# Tuning a nanobody against a PqqD family protein

The surface this nanobody covers on its target, a PqqD family protein from Bacillaceae, has two parts: an exposed strand edge and a neighbouring helix bearing acidic and hydrophobic side chains.

Target sequence: MAIKINKHIIFHEEKNESMLINFVDNYMIGLDQVSTLIWKELMKDRDEIEIINYLAEKYQEDKKLLYKDVKEFLNDLEQAGVIKK

Starting nanobody: QVQLVESGGGSVQAGGSLRLSCAASGRTFSLNAMAWFRQAPGKERENVAVIKLNTGFMYYAESVKGRFTISRDNAKNTVYLQMNSLKPEDTAVYYCAALEDPNLDFRDEANYDYWGQGTQVTVSS

Here is the predicted structure of the unmutated complex.
């Protein structure tokens, strides 16, 4: 399943915080550390399953729990108009 | 049922700061998002900032990005709005609101289920 990133989104990272800025509609989204990692995988054109596998290996976490968290975060991005599924 | 109570409003000179608080009580486990809206005299109410309670995802409108910060204290079900570099155009009644359905557009005020009574913020030049 391909996830398309809105072309008007700028990513900015400073220390352990990051933000997404829509430079046409001029809003800002703050991301925590895990959400920042998910976003970076999206920028590499990774799909949902690839992101879950990456996080499970990196944090040695249960894939079912990660699936729920990743899906909820992607839904938030879609509601904001940042991505399209 | 959820009740929302805002506090922290007041008067401040331009360039100053204020911190608003919104305490949620009742069935708060059902909430998916909490937000701040504001309404200036003679204008429509507008979204200022939103925090998604499960993910920590934070949204800021253009007019306040870089100046306002939304945050929460999960232990007390309280959401805050730190307002820095205040301008006269920030003068408004600020409302806390809460949304239960995670699938509704969190920027649209019509989707919010619960509202506080509002707190006045006045920024003088």

Residues are numbered sequentially along each chain, not by an antibody scheme. The nanobody's CDR2 and adjoining framework run along the target strand from Asn26 to Gly30. CDR2 also reaches the target helix at Glu72, Phe73, Asp76 and Leu77, while CDR3 meets it farther along, at Gln79 and Ala80.

Every structure and outcome here is computed, and none comes from an assay. Each trial mutates the binder and is compared with the baseline, the best design up to that point.

## Trial 1: Phe106→Leu

Following Phe106→Leu, the binder is predicted to bind much more weakly. In the baseline, this CDR3 ring rests against target Gln79; the variant has no reliable pose. Leucine is still hydrophobic, so the size or flat face of the ring probably matters.

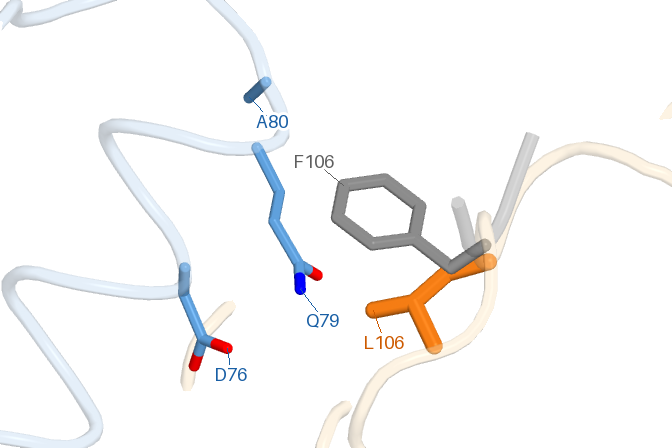
Phe106→Leu near target Asp76, Gln79 and Ala80, with the old side chain gray, the new one orange and target residues blue. The close-ups each come from a single predicted structure, whose polar contacts are dashed; the text follows the consensus of the predictions, so the two can differ.

## Trial 2: Asp105→Ser + Arg107→Tyr

Asp105→Ser + Arg107→Tyr is predicted to reduce affinity sharply. Binder Asp105 only grazes target Gln79, whereas Arg107 hydrogen-bonds to that residue's backbone and lies against Ala80. The variant cannot be placed with confidence. Losing arginine's long, flexible donor is a plausible cause, but the mutations are not separated.

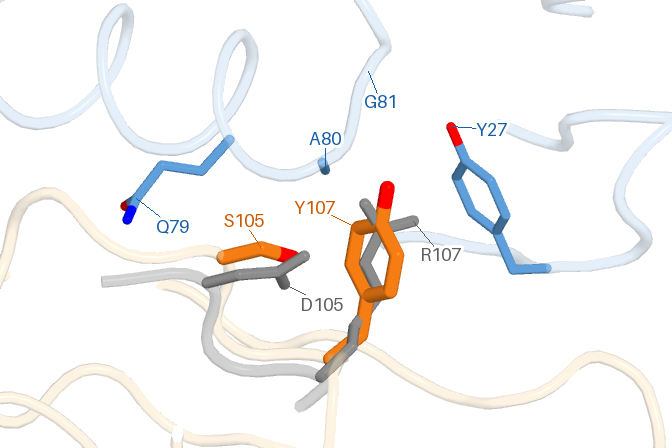
Asp105→Ser and Arg107→Tyr near target Tyr27, Gln79 and Ala80.

## Trial 3: Asn54→Lys

As a variant of the baseline, Asn54→Lys is predicted to be a far weaker binder. The CDR2 asparagine hydrogen-bonds to target Glu72. Lysine might seem a natural partner for that acid, yet no dependable pose emerges, and the contacts do not explain why.

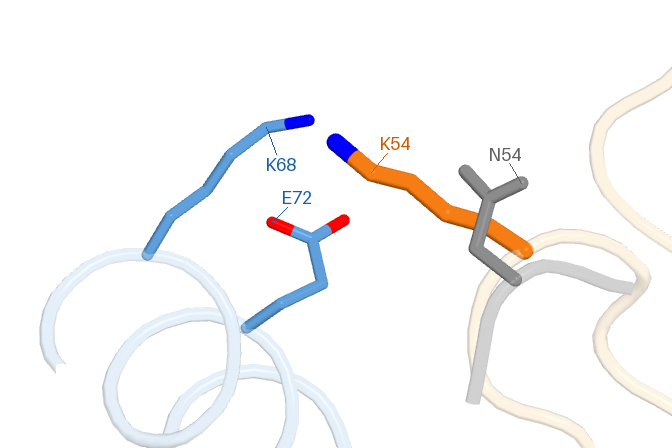
Asn54→Lys near target Lys68 and Glu72.

## Trial 4: Asn32→His + Arg107→Ile

With Asn32→His + Arg107→Ile, the modelled grip on the target is far worse. Binder Asn32, in CDR1, merely brushes target Glu72. Isoleucine's side chain cannot make Arg107's hydrogen bond to the target Gln79 backbone, which may be why the pose becomes uncertain, though the histidine could contribute.

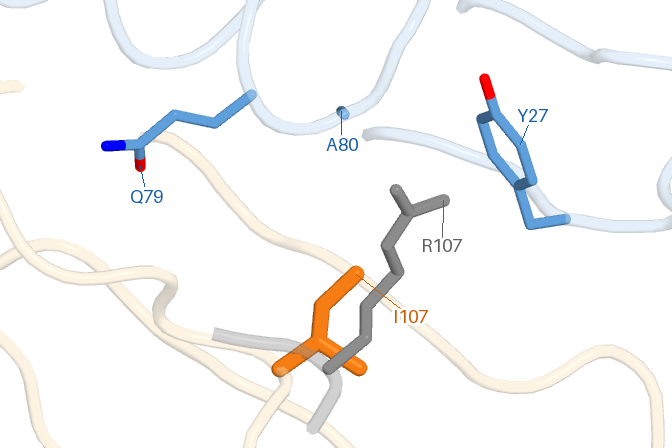
Arg107→Ile near target Tyr27, Gln79 and Ala80.

## Trial 5: Phe57→Gln

Phe57→Gln greatly weakens predicted binding. Binder Phe57 sits where the target's strand and helix meet, against Ile29, Phe73, Asp76 and Leu77. With glutamine there is no trustworthy pose, probably because a polar amide is a poor fit for this largely hydrophobic patch.

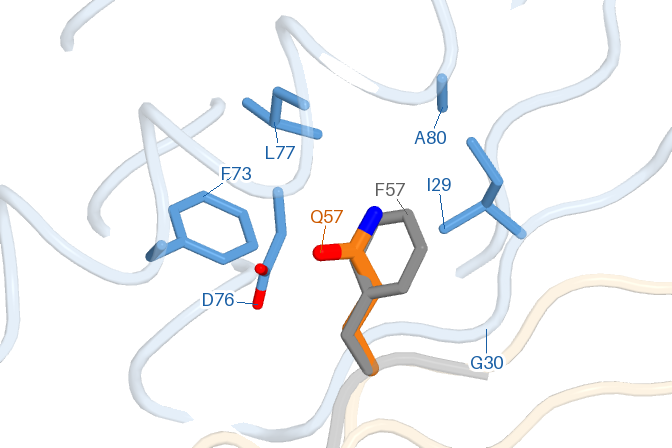
Phe57→Gln overlaid on the baseline pose, near target Ile29, Phe73, Asp76 and Leu77.

## Trial 6: Asp105→Asn + Arg107→His

With Asp105→Asn + Arg107→His, the binder is expected to bind far less avidly. Again the complex is poorly defined. Histidine can donate a hydrogen bond but may be too short to reach the target Gln79 backbone as Arg107 does. The lost charge at binder position 105 could also matter.

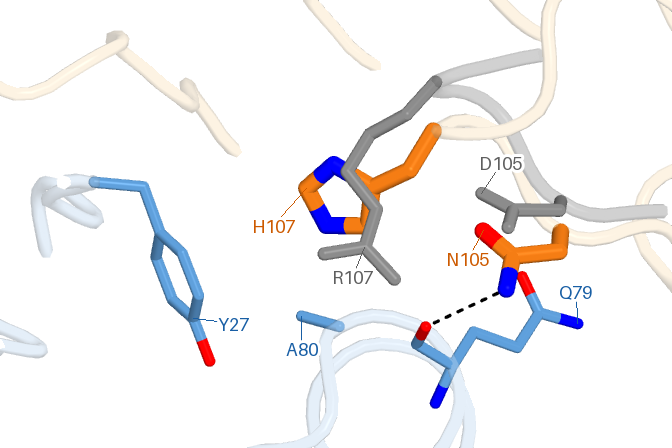
Asp105→Asn and Arg107→His near target Tyr27, Gln79 and Ala80.

## Trial 7: Met58→Arg

Following Met58→Arg, the binder is predicted to bind much more strongly. Binder Met58 lies against target Gly30 and pairs with it backbone to backbone. Arginine keeps all this and adds a salt bridge to target Glu17, the likely source of the gain. Because strand pairing uses the main chain, the side chain is free to find another partner. This variant becomes the baseline.

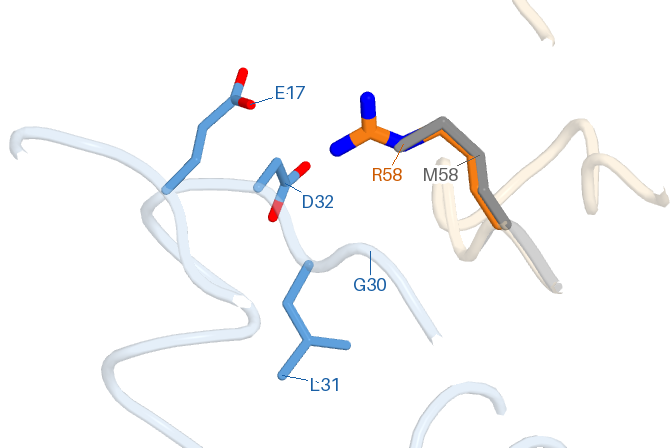
Met58→Arg near target Glu17, Gly30 and Asp32.

## Trial 8: Lys52→Pro + Arg107→Asn

Lys52→Pro + Arg107→Asn brings a large drop in predicted affinity. Binder Lys52 forms a salt bridge with target Asp76; proline removes the charge and constrains the CDR2 backbone. Asparagine, meanwhile, lacks Arg107's reach toward target Gln79. Either could account for the absence of a credible pose.

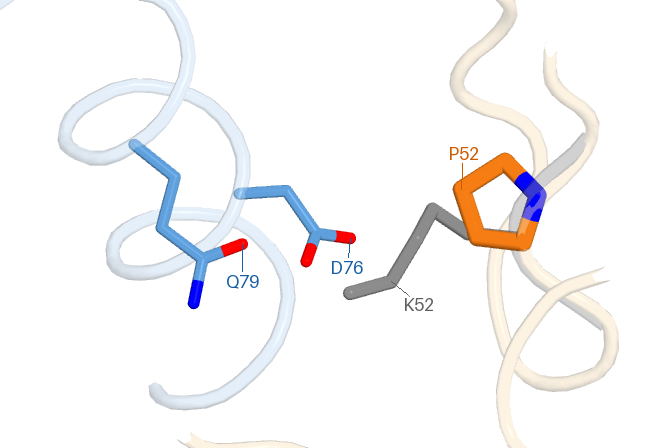
Lys52→Pro overlaid on the baseline pose, near target Asp76 and Gln79.

## Trial 9: Asn54→Arg + Asn103→Met

As a variant of the baseline, Asn54→Arg + Asn103→Met is predicted to be a stronger binder. Binder position 54 trades its hydrogen bond with target Glu72 for a salt bridge to Asp69. Met103 keeps the backbone hydrogen bond to target Gln79, adds one to Asn75 and leans against that residue.

Nearby, binder Lys52 gains a salt bridge to target Glu72, while binder Thr55, Glu62 and Pro102 lose hydrogen bonds. Given lysine's result in trial 3, positive charge at 54 seems insufficient by itself; arginine's broader, longer tip may help, or the methionine may be responsible. Both mutations enter the baseline.

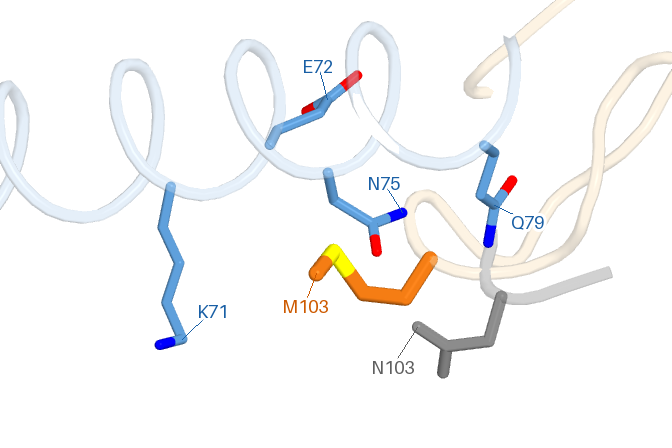
Asn103→Met near target Glu72, Asn75 and Gln79.

## Trial 10: Phe57→Met + Met103→Arg

With Phe57→Met + Met103→Arg, the modelled grip is better. Binder Met57 keeps target Ile29, Asp76 and Leu77, gives up Phe73 and reaches Ala80. Unlike glutamine, it preserves the hydrophobic character of this position. Arg103 loses the methionine's contacts with target Asn75 and only skims Gln79.

Binder Thr55 now meets target Phe73 and regains its hydrogen bond to Asp76, and Lys52 exchanges its Glu72 salt bridge for a hydrogen bond to Gln79. The benefit may come from this resettling, though neither mutation can be credited alone. Both are carried forward.

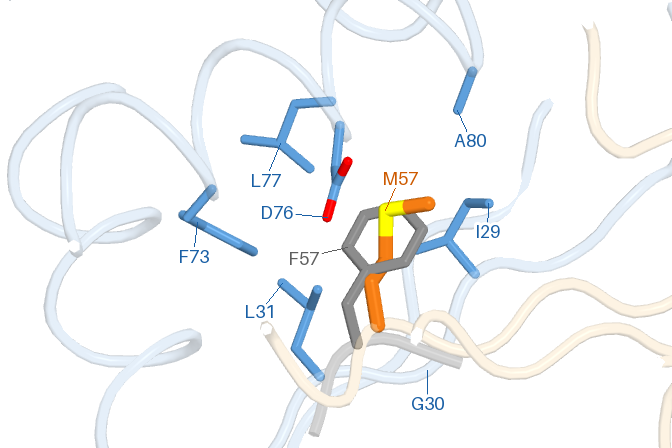
Phe57→Met near target Ile29, Phe73, Leu77 and Ala80.

## Trial 11: Met57→Tyr + Arg107→Asp

Met57→Tyr + Arg107→Asp severely weakens predicted binding, leaving the pose unresolved. A ring has already fitted at binder position 57, but tyrosine brings a hydroxyl toward target Ile29 and Leu77. Aspartate reverses the charge at 107 and cannot replace arginine as a donor to the target Gln79 backbone. Both are plausible liabilities.

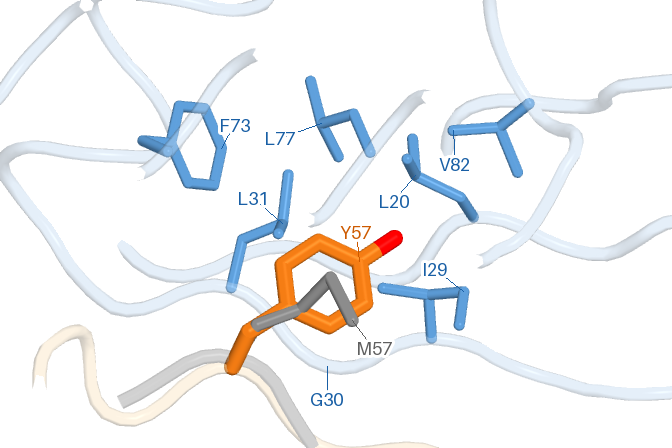
Met57→Tyr overlaid on the baseline pose, near target Ile29, Phe73 and Leu77.

## Trial 12: Thr55→Arg + Arg58→Thr

With Thr55→Arg + Arg58→Thr, the binder is expected to bind much less avidly. Binder Thr55 nestles against target Glu72, Phe73 and Asp76, hydrogen-bonding to the last, and arginine may be too bulky there. Threonine at 58 cannot form the salt bridge to target Glu17. No convincing pose remains to tell these effects apart.

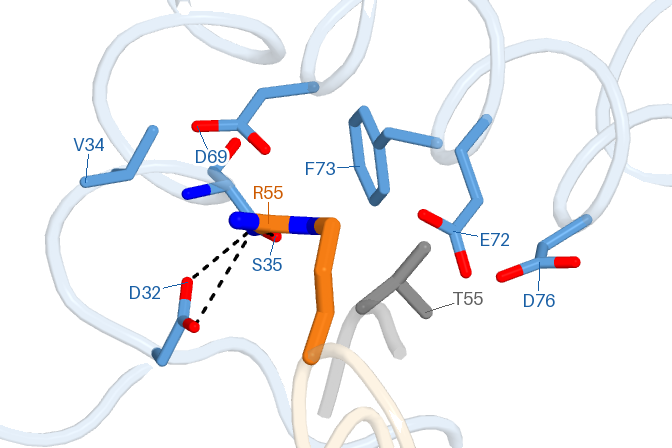
Thr55→Arg near target Glu72, Phe73 and Asp76.

## Trial 13: Pro102→Ser + Leu104→Phe

Following Pro102→Ser + Leu104→Phe, the binder is predicted to bind about as strongly as before. Both CDR3 positions hydrogen-bond to target Gln79 through their backbones, before and after mutation, which probably explains why the side chains make little difference. The baseline is retained.

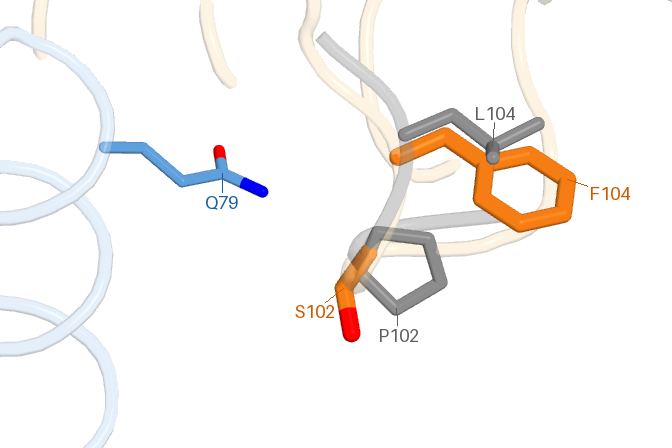
Pro102→Ser and Leu104→Phe near target Gln79.

## Trial 14: Gly56→Tyr + Phe106→Gln

Gly56→Tyr + Phe106→Gln is predicted to cut affinity steeply, and the variant has no secure placement. Binder Gly56 makes only glancing contact with target Gly30, but tyrosine could crowd or distort the CDR2 turn. Glutamine removes the ring resting on target Gln79 and Ala80, whose loss was already costly in trial 1.

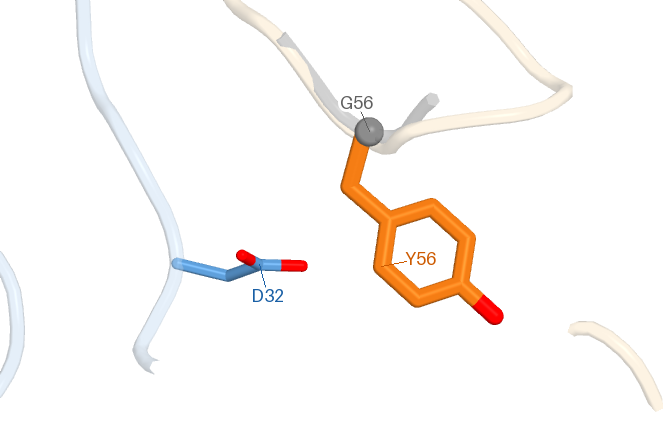
Gly56→Tyr overlaid on the baseline pose, near target Asp32.

## Trial 15: Tyr59→Val

As a variant of the baseline, Tyr59→Val is predicted to be a much weaker binder. Binder Tyr59 spans target Tyr27 and Ile29, while valine reaches only Tyr27. Binder Thr55 also parts from target Phe73, and Met57 from Leu77; at target Asn26, one hydrogen bond replaces another. The large ring seems to help seat its CDR2 neighbours.

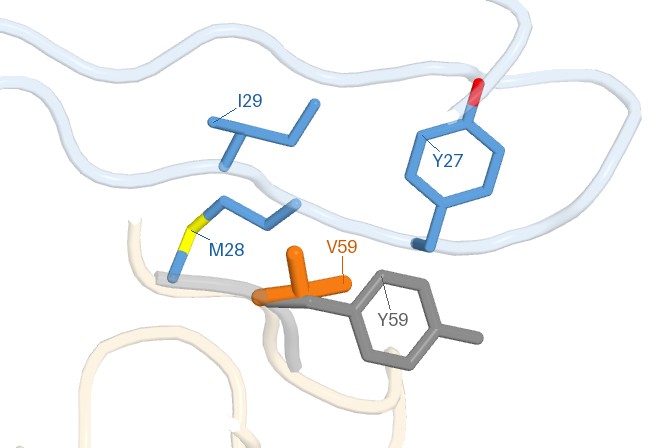
Tyr59→Val near target Tyr27, Met28 and Ile29.

## Trial 16: Arg58→Gln + Tyr59→Phe

With Arg58→Gln + Tyr59→Phe, the modelled grip is far worse. Binder Gln58 still pairs with target Gly30 but loses the Glu17 salt bridge. Phe59 keeps target Tyr27 and loses Ile29, while Met57 slips off Leu77 and Lys65 loosens from Asn26. The missing bridge fits trial 7, but tyrosine's hydroxyl may also count.

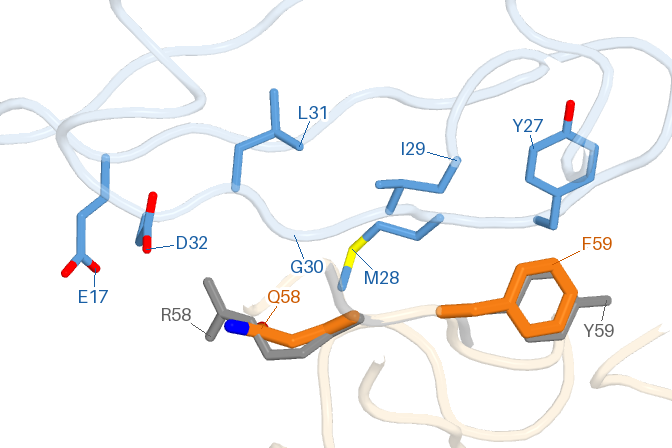
Arg58→Gln and Tyr59→Phe near target Glu17, Tyr27, Ile29 and Gly30.

## Trial 17: Arg54→His + Tyr59→Leu

Arg54→His + Tyr59→Leu greatly weakens predicted binding. In this baseline, binder Arg54 forms its salt bridge with target Glu72, which histidine scarcely reaches. Leu59 retains target Tyr27 and Ile29, yet Thr55 loses Phe73, Met57 loses Leu77 and Arg58 loses Glu17. Met57 has left Leu77 with every replacement of Tyr59, suggesting that the tyrosine holds CDR2 in position.

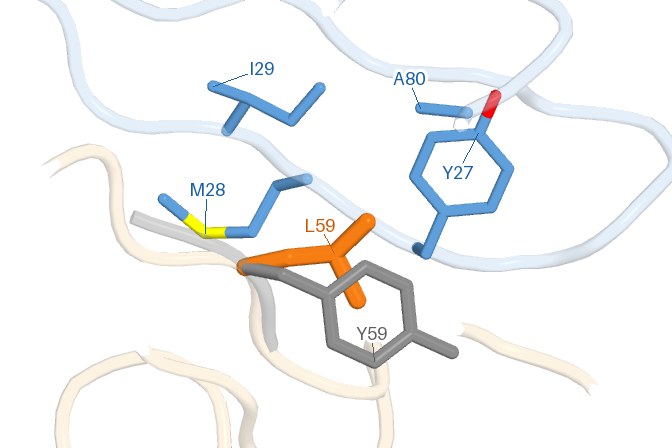
Tyr59→Leu near target Tyr27, Ile29 and Ala80.

## The best design

The best design comes from trial 10 and carries Asn54→Arg + Phe57→Met + Met58→Arg + Asn103→Arg. It is predicted to bind far more strongly than the starting nanobody, with a confidently modelled interface.

Final nanobody: QVQLVESGGGSVQAGGSLRLSCAASGRTFSLNAMAWFRQAPGKERENVAVIKLRTGMRYYAESVKGRFTISRDNAKNTVYLQMNSLKPEDTAVYYCAALEDPRLDFRDEANYDYWGQGTQVTVSS

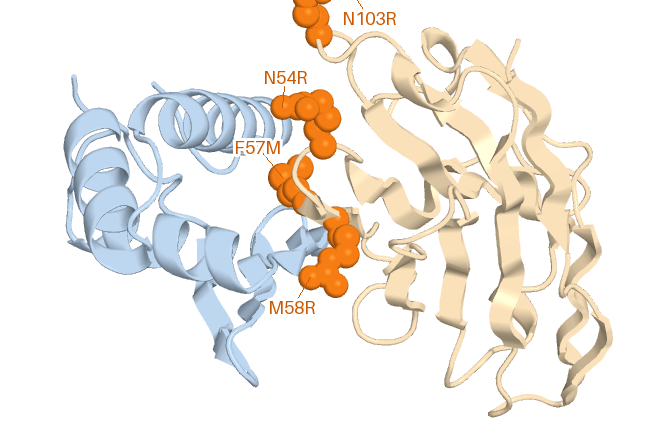
The whole final complex, with the target pale blue, the binder pale orange and side chains that differ from the start as orange spheres.

## What this target wants

The predictions favor a binder that pairs its backbone with target Met28 and Gly30, here through positions 60 and 58, and offers positive charges to the surrounding acids. Arg58 facing target Glu17 has the clearest support. Lys52 serves target Asp76 and Arg54 serves Glu72, although neither benefit is isolated.

Between strand and helix, the favored binder has a compact Thr55, a hydrophobic methionine or phenylalanine at 57, and Tyr59 across target Tyr27 and Ile29. At target Gln79 and Ala80 it keeps the Phe106 ring and probably Arg107, which is only ever replaced alongside another mutation. Positions 102 and 104 bind through their backbones and appear more forgiving.

The predictions argue against a polar side chain at 57, smaller ones at 59 or 106, lysine at 54 and an uncharged residue at 58. More tentatively, they also discourage bulk at 55 or 56 and proline at 52.